Engineer: The target is the SUI1 domain-containing protein from Parachlamydiaceae.

Target sequence: MPFTIGGEWIPEPMPAIKSKHPIKVIKEKRGSSIVTIILNLPLQTEELKFLCSTLKQKFGCGGAVKSNQIELQGDKVQRVKDHLKLKKS

Starting minibinder: SLLEERRVLAEVVRIARRLARLVRRLLESDDKEEMKRLLAETERTLAELERKVAEFFRVAPGAYEKKKEFMEYMALIRQNIEENADILRKA

Structure prediction before any mutation:
């Protein structure tokens, strides 16, 4: 029952939690440099390699597919999000 | 008592609101080191929630639907923590 006998006080409902983690784009400092890592891409290996090549060419940077992730040299987080049309918040 | 049950319920919701904000910050973060700090804080805050829910079980022994709701909520947060921990290990 959501109410007490007498119809008084009800606590606030439990807040909603987002349960899904779609594509994630993060940066990691590696020594004096930064790497951009793209995770949870719903792509097969061949598709990942094509996307990686596209991003490397578009951003003029190195990169590779590793463990079903794309790694790019430098801080390309915002540029990747823009390319993939992801929301920043 | 009913007043004690109300107090504990309100505290559970308060902690859950803090957890929801932490989970949102984890989902929005684009910095591995920030995510590590947020994940640790989320784990500590989940432990706080778990202790408060245990108090609720003691003060409301017959409130089975609310207990089920809280157990499901904590399981959802635990899953979120594990998914973010996996991201940090893979990165």
């Amino acid at each position: 029952m959501p109410f007490t006998i007498g119809g008084e006080w009800i606590p606030e409902p439990m807040p909603a939690i987002k349960s899904k983690h779609p594509i994630k784009v993060i940066k990691e400092k590696r020594g004096s440099s930064i790497v951009t890592i793209i995770l949870n891409l719903p792509l097969q290996t061949e598709e990942l390699k094509f996307l990686c090549s596209t991003l490397k060419q578009k951003f003029g940077c190195g990169g590779a597919v590793k463990s079903n992730q794309i790694e790019l040299q430098g801080d390309k987080v915002q540029r990747v999000k823009d390319h993939l049309k992801l929301k920043k918040s | 008592s009913l007043l004690e049950e109300r107090r504990v319920l309100a505290e559970v919701v308060r902690i859950a609101r803090r957890l929801a904000r932490l989970v949102r910050r984890l989902l929005e973060s684009d910095d591995k080191e920030e995510m590590k700090r947020l994940l640790a804080e989320t784990e500590r805050t989940l432990a706080e929630l778990e202790r408060k829910v245990a108090e609720f079980f003691r003060v409301a022994p017959g409130a089975y639907e609310k207990k089920k709701e809280f157990m499901e909520y904590m399981a959802l947060i635990r899953q979120n923590i594990e998914e973010n921990a996996d991201i940090l290990r893979k990165a």

Analyst: All structures and binding outcomes here are computed predictions, with no measurements behind them.

Engineer: The first step is D30W. The binder's loop residue D30 pairs its backbone with target K27 and rests against target V77. Is predicted binding lost?

Analyst: Yes, it declines, so the starting design remains the reference. The variant cannot be placed reliably on the target. Tryptophan may be too bulky for this loop position.

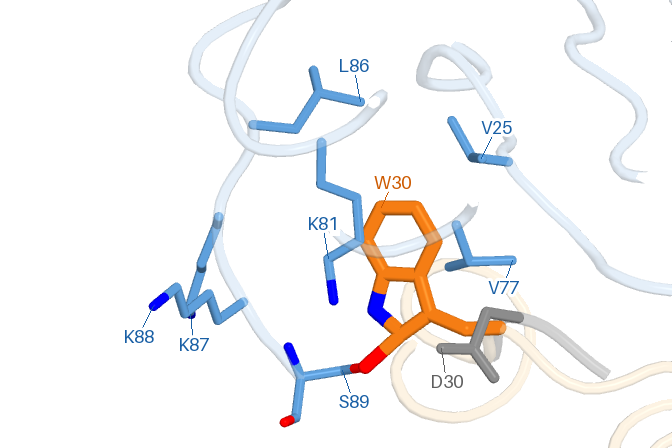
D30W, with the old side chain in gray, the new one in orange and target residues, including V77 and K81, in blue. Only one of the repeated predictions is pictured each time, with dashes for its possible hydrogen bonds; the text goes by what most predictions agree on, which may be fewer bonds.

Engineer: Binder N84, in helix 3, has no consistent partner. Is the N84Y variant predicted to hold onto the target as well as before?

Analyst: Yes, and even better, making it the reference. Y84 only grazes target K24, but the binder shifts, bringing its L9 and F56 against target I5 and its M35 against target I26. The benefit may therefore be indirect.

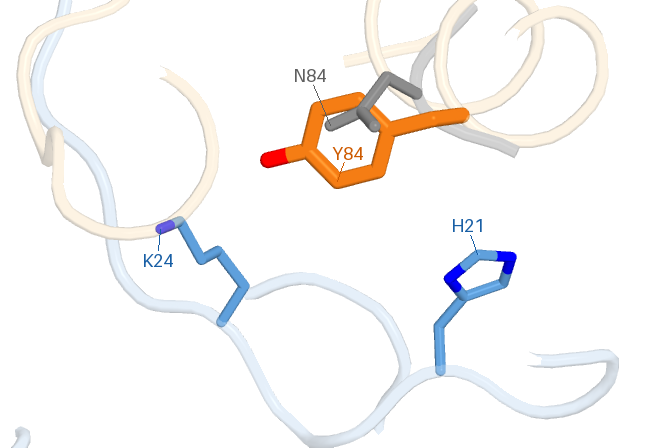
N84Y near target H21 and K24, with the old binder laid onto the new pose.

Engineer: Binder M35, in helix 2, lies against target K24 and I26. Would predicted binding be better or worse after M35F?

Analyst: Worse, apparently, and M35 stays. No dependable arrangement of the complex emerges. A rigid ring may not fit where flexible methionine does.

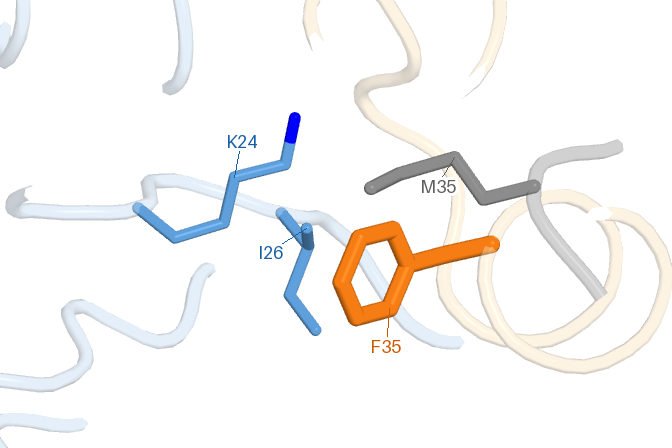
M35F beside target K24 and I26.

Engineer: Back in the binder's loop, D30 meets target K27 and V77. In the model, does D30E tighten or loosen the complex?

Analyst: It tightens the modelled complex and joins the reference. E30 keeps the backbone hydrogen bond with target K27, adding a salt bridge to target K81 and a hydrogen bond to target S89. Glutamate's extra reach plausibly helps in this setting.

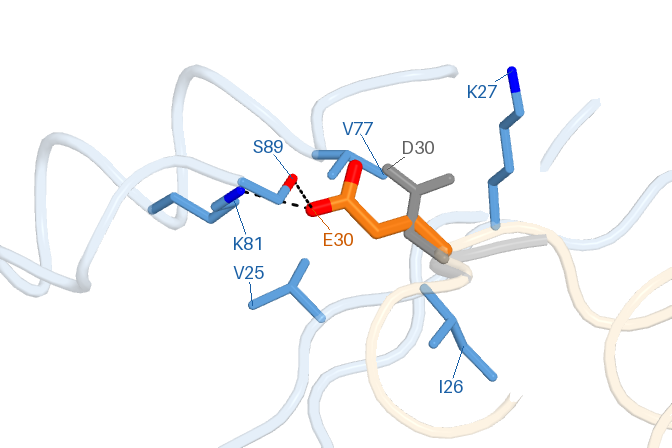
D30E with target K27, V77, K81 and S89.

Engineer: In the binder's helix 3, F70 contacts target P2 and W9, while E83 brushes target S19 and H21. Is predicted binding lost with F70M and E83V together?

Analyst: No, the predicted gain is large, and both enter the reference. The binder repositions, with M70 against target I5 and V83 against target K20 and P22. Valine may suit the proline ring and lysine's hydrocarbon stem, but neither edit can be credited alone.

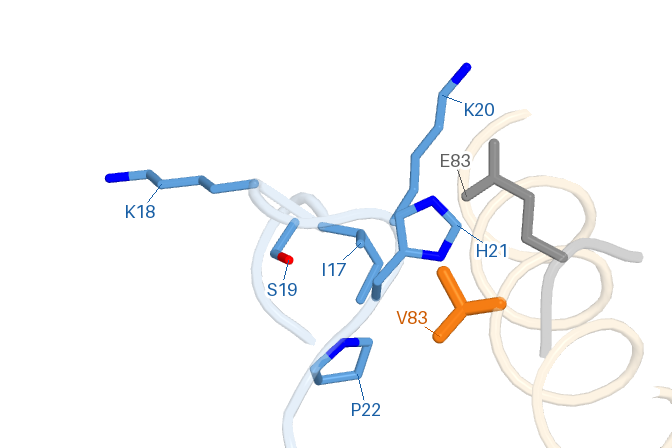
E83V beside the target stretch from I17 to P22.

Engineer: Binder D86, also in helix 3, hydrogen-bonds to target H21. Is the D86V variant expected to hold on as well as the reference?

Analyst: No, far less well, so D86 stays. Valine finds no lasting partner, and the binder moves. Its side chain cannot form hydrogen bonds, which suggests that the polar link to target H21 helps position this helix.

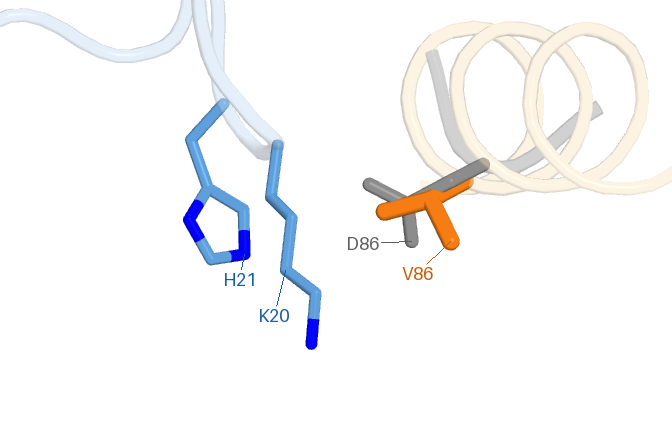
D86V near target K20 and H21.

Engineer: The binder's loop residue E30 now engages target K27, V77, K81 and S89. Would predicted binding be better or worse after reverting it with E30D?

Analyst: Neither, it should be similar, and the reference keeps E30. Aspartate retains the backbone bond to target K27 and the contact with V77, but loses target K81 and S89. Glutamate's advantage seems to depend on the rest of the interface.

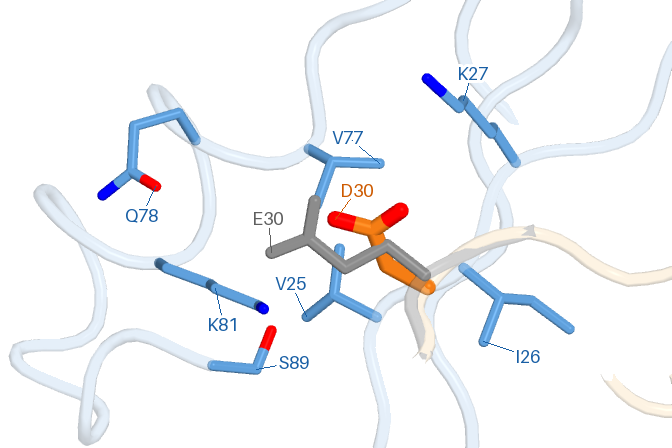
E30D with target K27, V77, K81 and S89.

Engineer: In the binder's helix 1, L9 skims target I5 and G6, and A16 skims target I5 and I10. Do L9Q and A16M together tighten or loosen the modelled complex?

Analyst: Neither, so they are not kept. Q9 settles against target I5 and G6, and M16 against target I5, while binder K66 leaves target G6. The gains and losses may cancel.

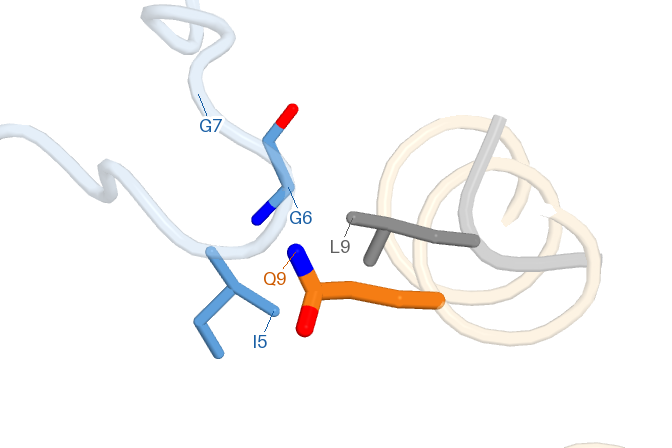
L9Q beside target I5, G6 and G7.

Engineer: Binder Y73, in helix 3, sits against target F3, I5 and I10. Is predicted binding lost with Y73I?

Analyst: No, it's preserved, though the reference keeps Y73. Isoleucine still reaches target F3 and I5, and contacts appear elsewhere, including a hydrogen bond from binder E69 to target T4. The aromatic ring appears dispensable here.

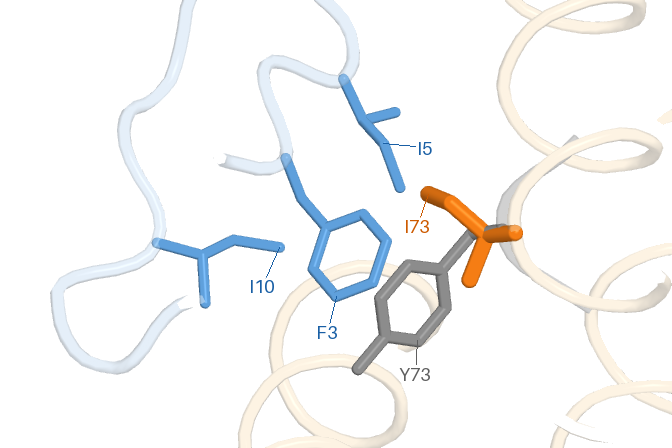
Y73I among target F3, I5 and I10.

Engineer: Binder I77, one turn further along, makes no stable contact with the target. Does the I77A variant hold on as well in the prediction?

Analyst: Yes, and even better, so it becomes the reference. A77 meets target M14, while binder L9 gains target G7 and E8, and binder V12 gains target W9. The smaller side chain probably leaves room for the target's loop to lie against the helix.

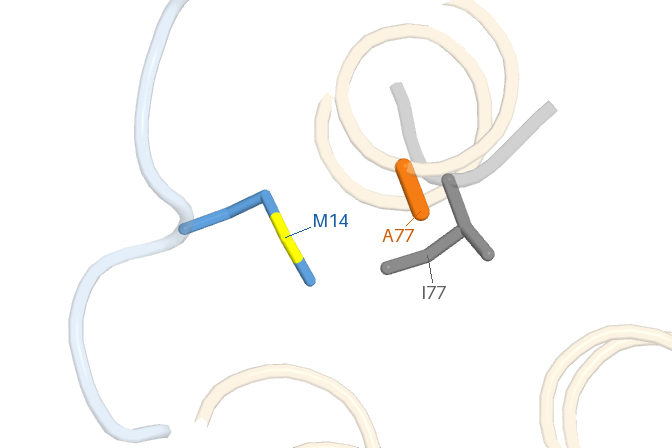
I77A next to target M14.

Engineer: Binder K66, in helix 3, now leans on target W9. Would you expect better or worse binding after K66I?

Analyst: Neither, it should be similar, and K66 stays. Isoleucine touches the same tryptophan, suggesting that this contact relies on hydrocarbon surface more than on charge.

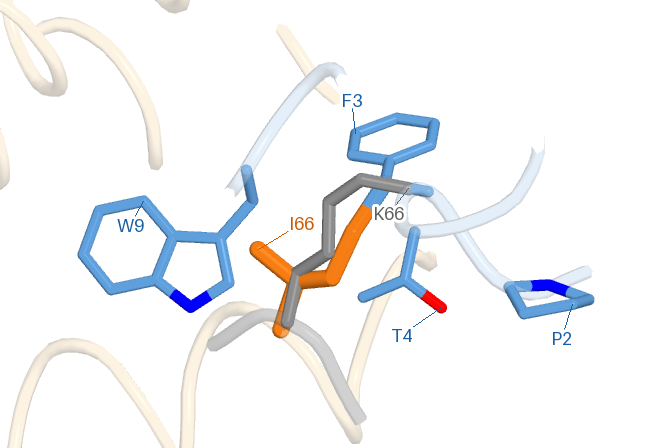
K66I with target P2, F3, T4 and W9.

Engineer: Binder E28, in helix 1, touches target S89. Binder Y73 now lies against target W9, P11 and M14 and hydrogen-bonds to the backbone of target E12. In the model, do E28D and Y73R tighten or loosen the complex?

Analyst: Neither, and the reference stands. D28 makes a backbone hydrogen bond to target S89. R73 keeps target W9, P11 and the bond to E12, though not M14. Arginine may stand in for tyrosine by offering a long side chain tipped with hydrogen-bond donors.

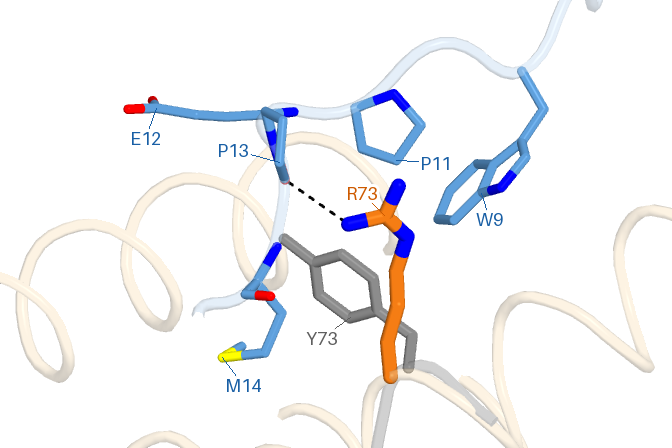
Y73R with target W9, P11, E12 and M14.

Engineer: Binder L27, in helix 1, rests on target P15, and its backbone bonds to target K24. Is predicted binding lost with L27Q?

Analyst: No, it's preserved, and the reference retains L27. Glutamine keeps the bond to target K24 and trades the proline contact for a hydrogen bond to the backbone of target A16. That polar link may offset the lost packing.

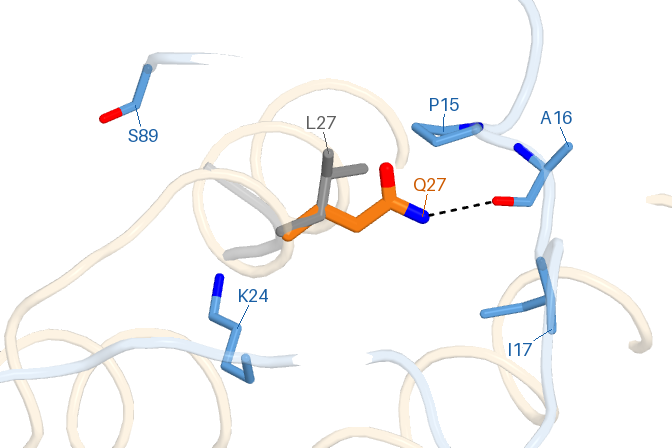
L27Q near target P15, A16 and K24.

Engineer: In the binder's helix 3, A77 touches target M14, and I87 nestles among target P22, K24 and L39. With A77W and I87Y, is the binder predicted to hold on as well as before?

Analyst: No, much less well, and both are dropped. The prediction gives no trustworthy placement from which to read contacts. Either large ring could crowd its site. Crowding at 77 would agree with alanine outperforming isoleucine, but the two edits cannot be separated.

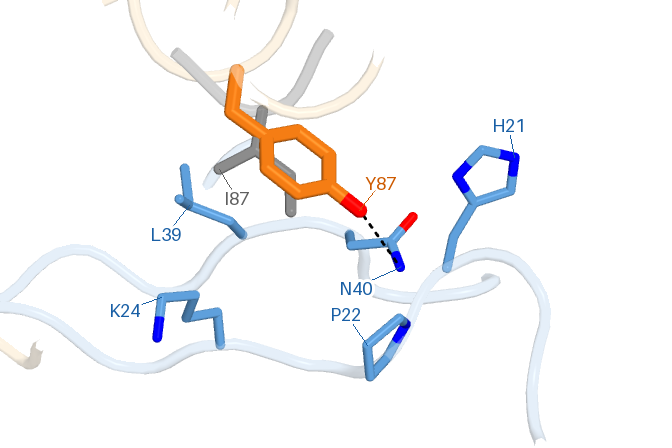
I87Y among target P22, K24 and L39.

Engineer: Binder E69, in helix 3, both touches and hydrogen-bonds to target W9. Would computed binding be better or worse after E69I?

Analyst: Neither, it should be much the same, so E69 stays. Isoleucine gives up the hydrogen bond and lies against target W9 and I10, while binder L9 and V12 lose some contact with that loop. Added nonpolar contact may compensate.

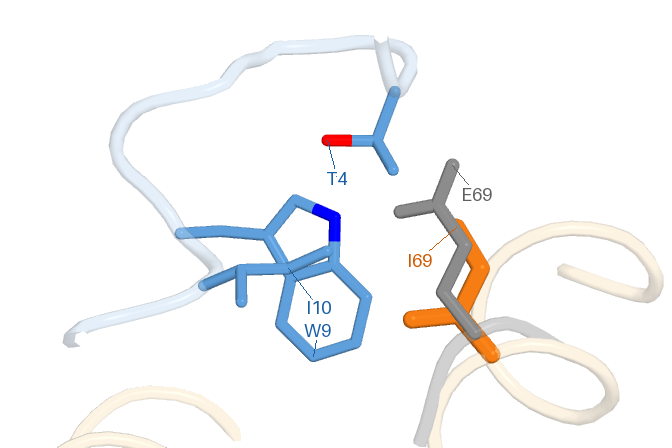
E69I with target T4, W9 and I10.

Engineer: Binder Y84, in helix 3, has only glancing contact with target K24. Does Y84M tighten or loosen the modelled complex?

Analyst: Neither, and Y84 is retained. Methionine touches target K24 just as lightly. Both residues are larger and less polar than the original asparagine, which may matter, but these faint contacts don't explain the preference.

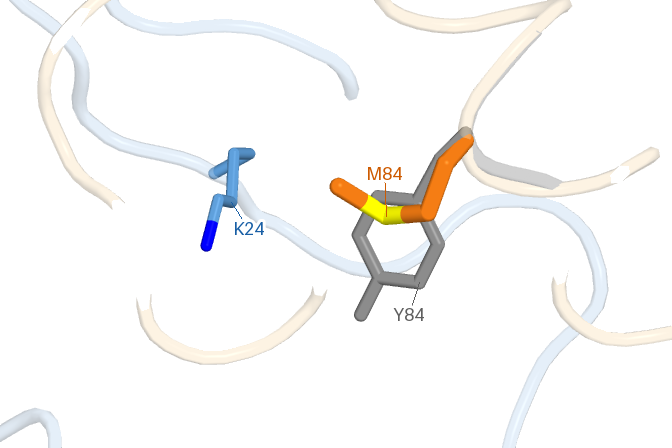
Y84M beside target K24.

Engineer: Which design is best overall?

Analyst: The one carrying D30E, F70M, I77A, E83V and N84Y. It is predicted to bind far better than the start, with a confidently modelled interface.

Its sequence: SLLEERRVLAEVVRIARRLARLVRRLLESEDKEEMKRLLAETERTLAELERKVAEFFRVAPGAYEKKKEMMEYMALARQNIEVYADILRKA

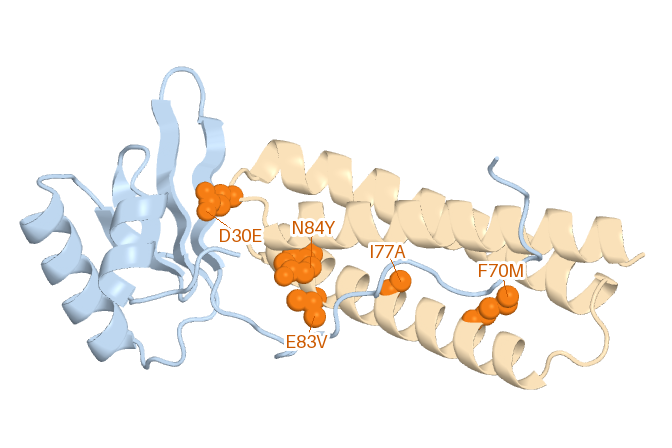
The whole final complex, with the target in pale blue, the binder in pale orange and side chains that differ from the start as orange spheres.

Engineer: What does this target want from a binder?

Analyst: The predictions favor a largely nonpolar surface on helices 1 and 3 for the target's loop from W9 to I17. Binder L9, V12, V13, A16 and M70 gather around target W9, while binder R21 and R24 form salt bridges with target E12. A small residue is favored at binder position 77, facing target M14.

Further along helix 3, they favor a hydrogen-bonding aspartate at 86 for target H21. Aliphatic binder residues V83 and I87 flank target P22, though evidence for each comes from paired edits. Around the binder's loop, the backbones of E30 and K32 pair with target K27, with an acidic side chain favored at 30 and flexible methionine at 35.

Binder positions 27, 66, 69 and 73 tolerate quite different chemistry, and 84 accepts tyrosine or methionine. The changes to avoid, as modelled, are tryptophan at 30, phenylalanine at 35, large rings at 77 and 87 together, and a nonpolar valine in place of D86.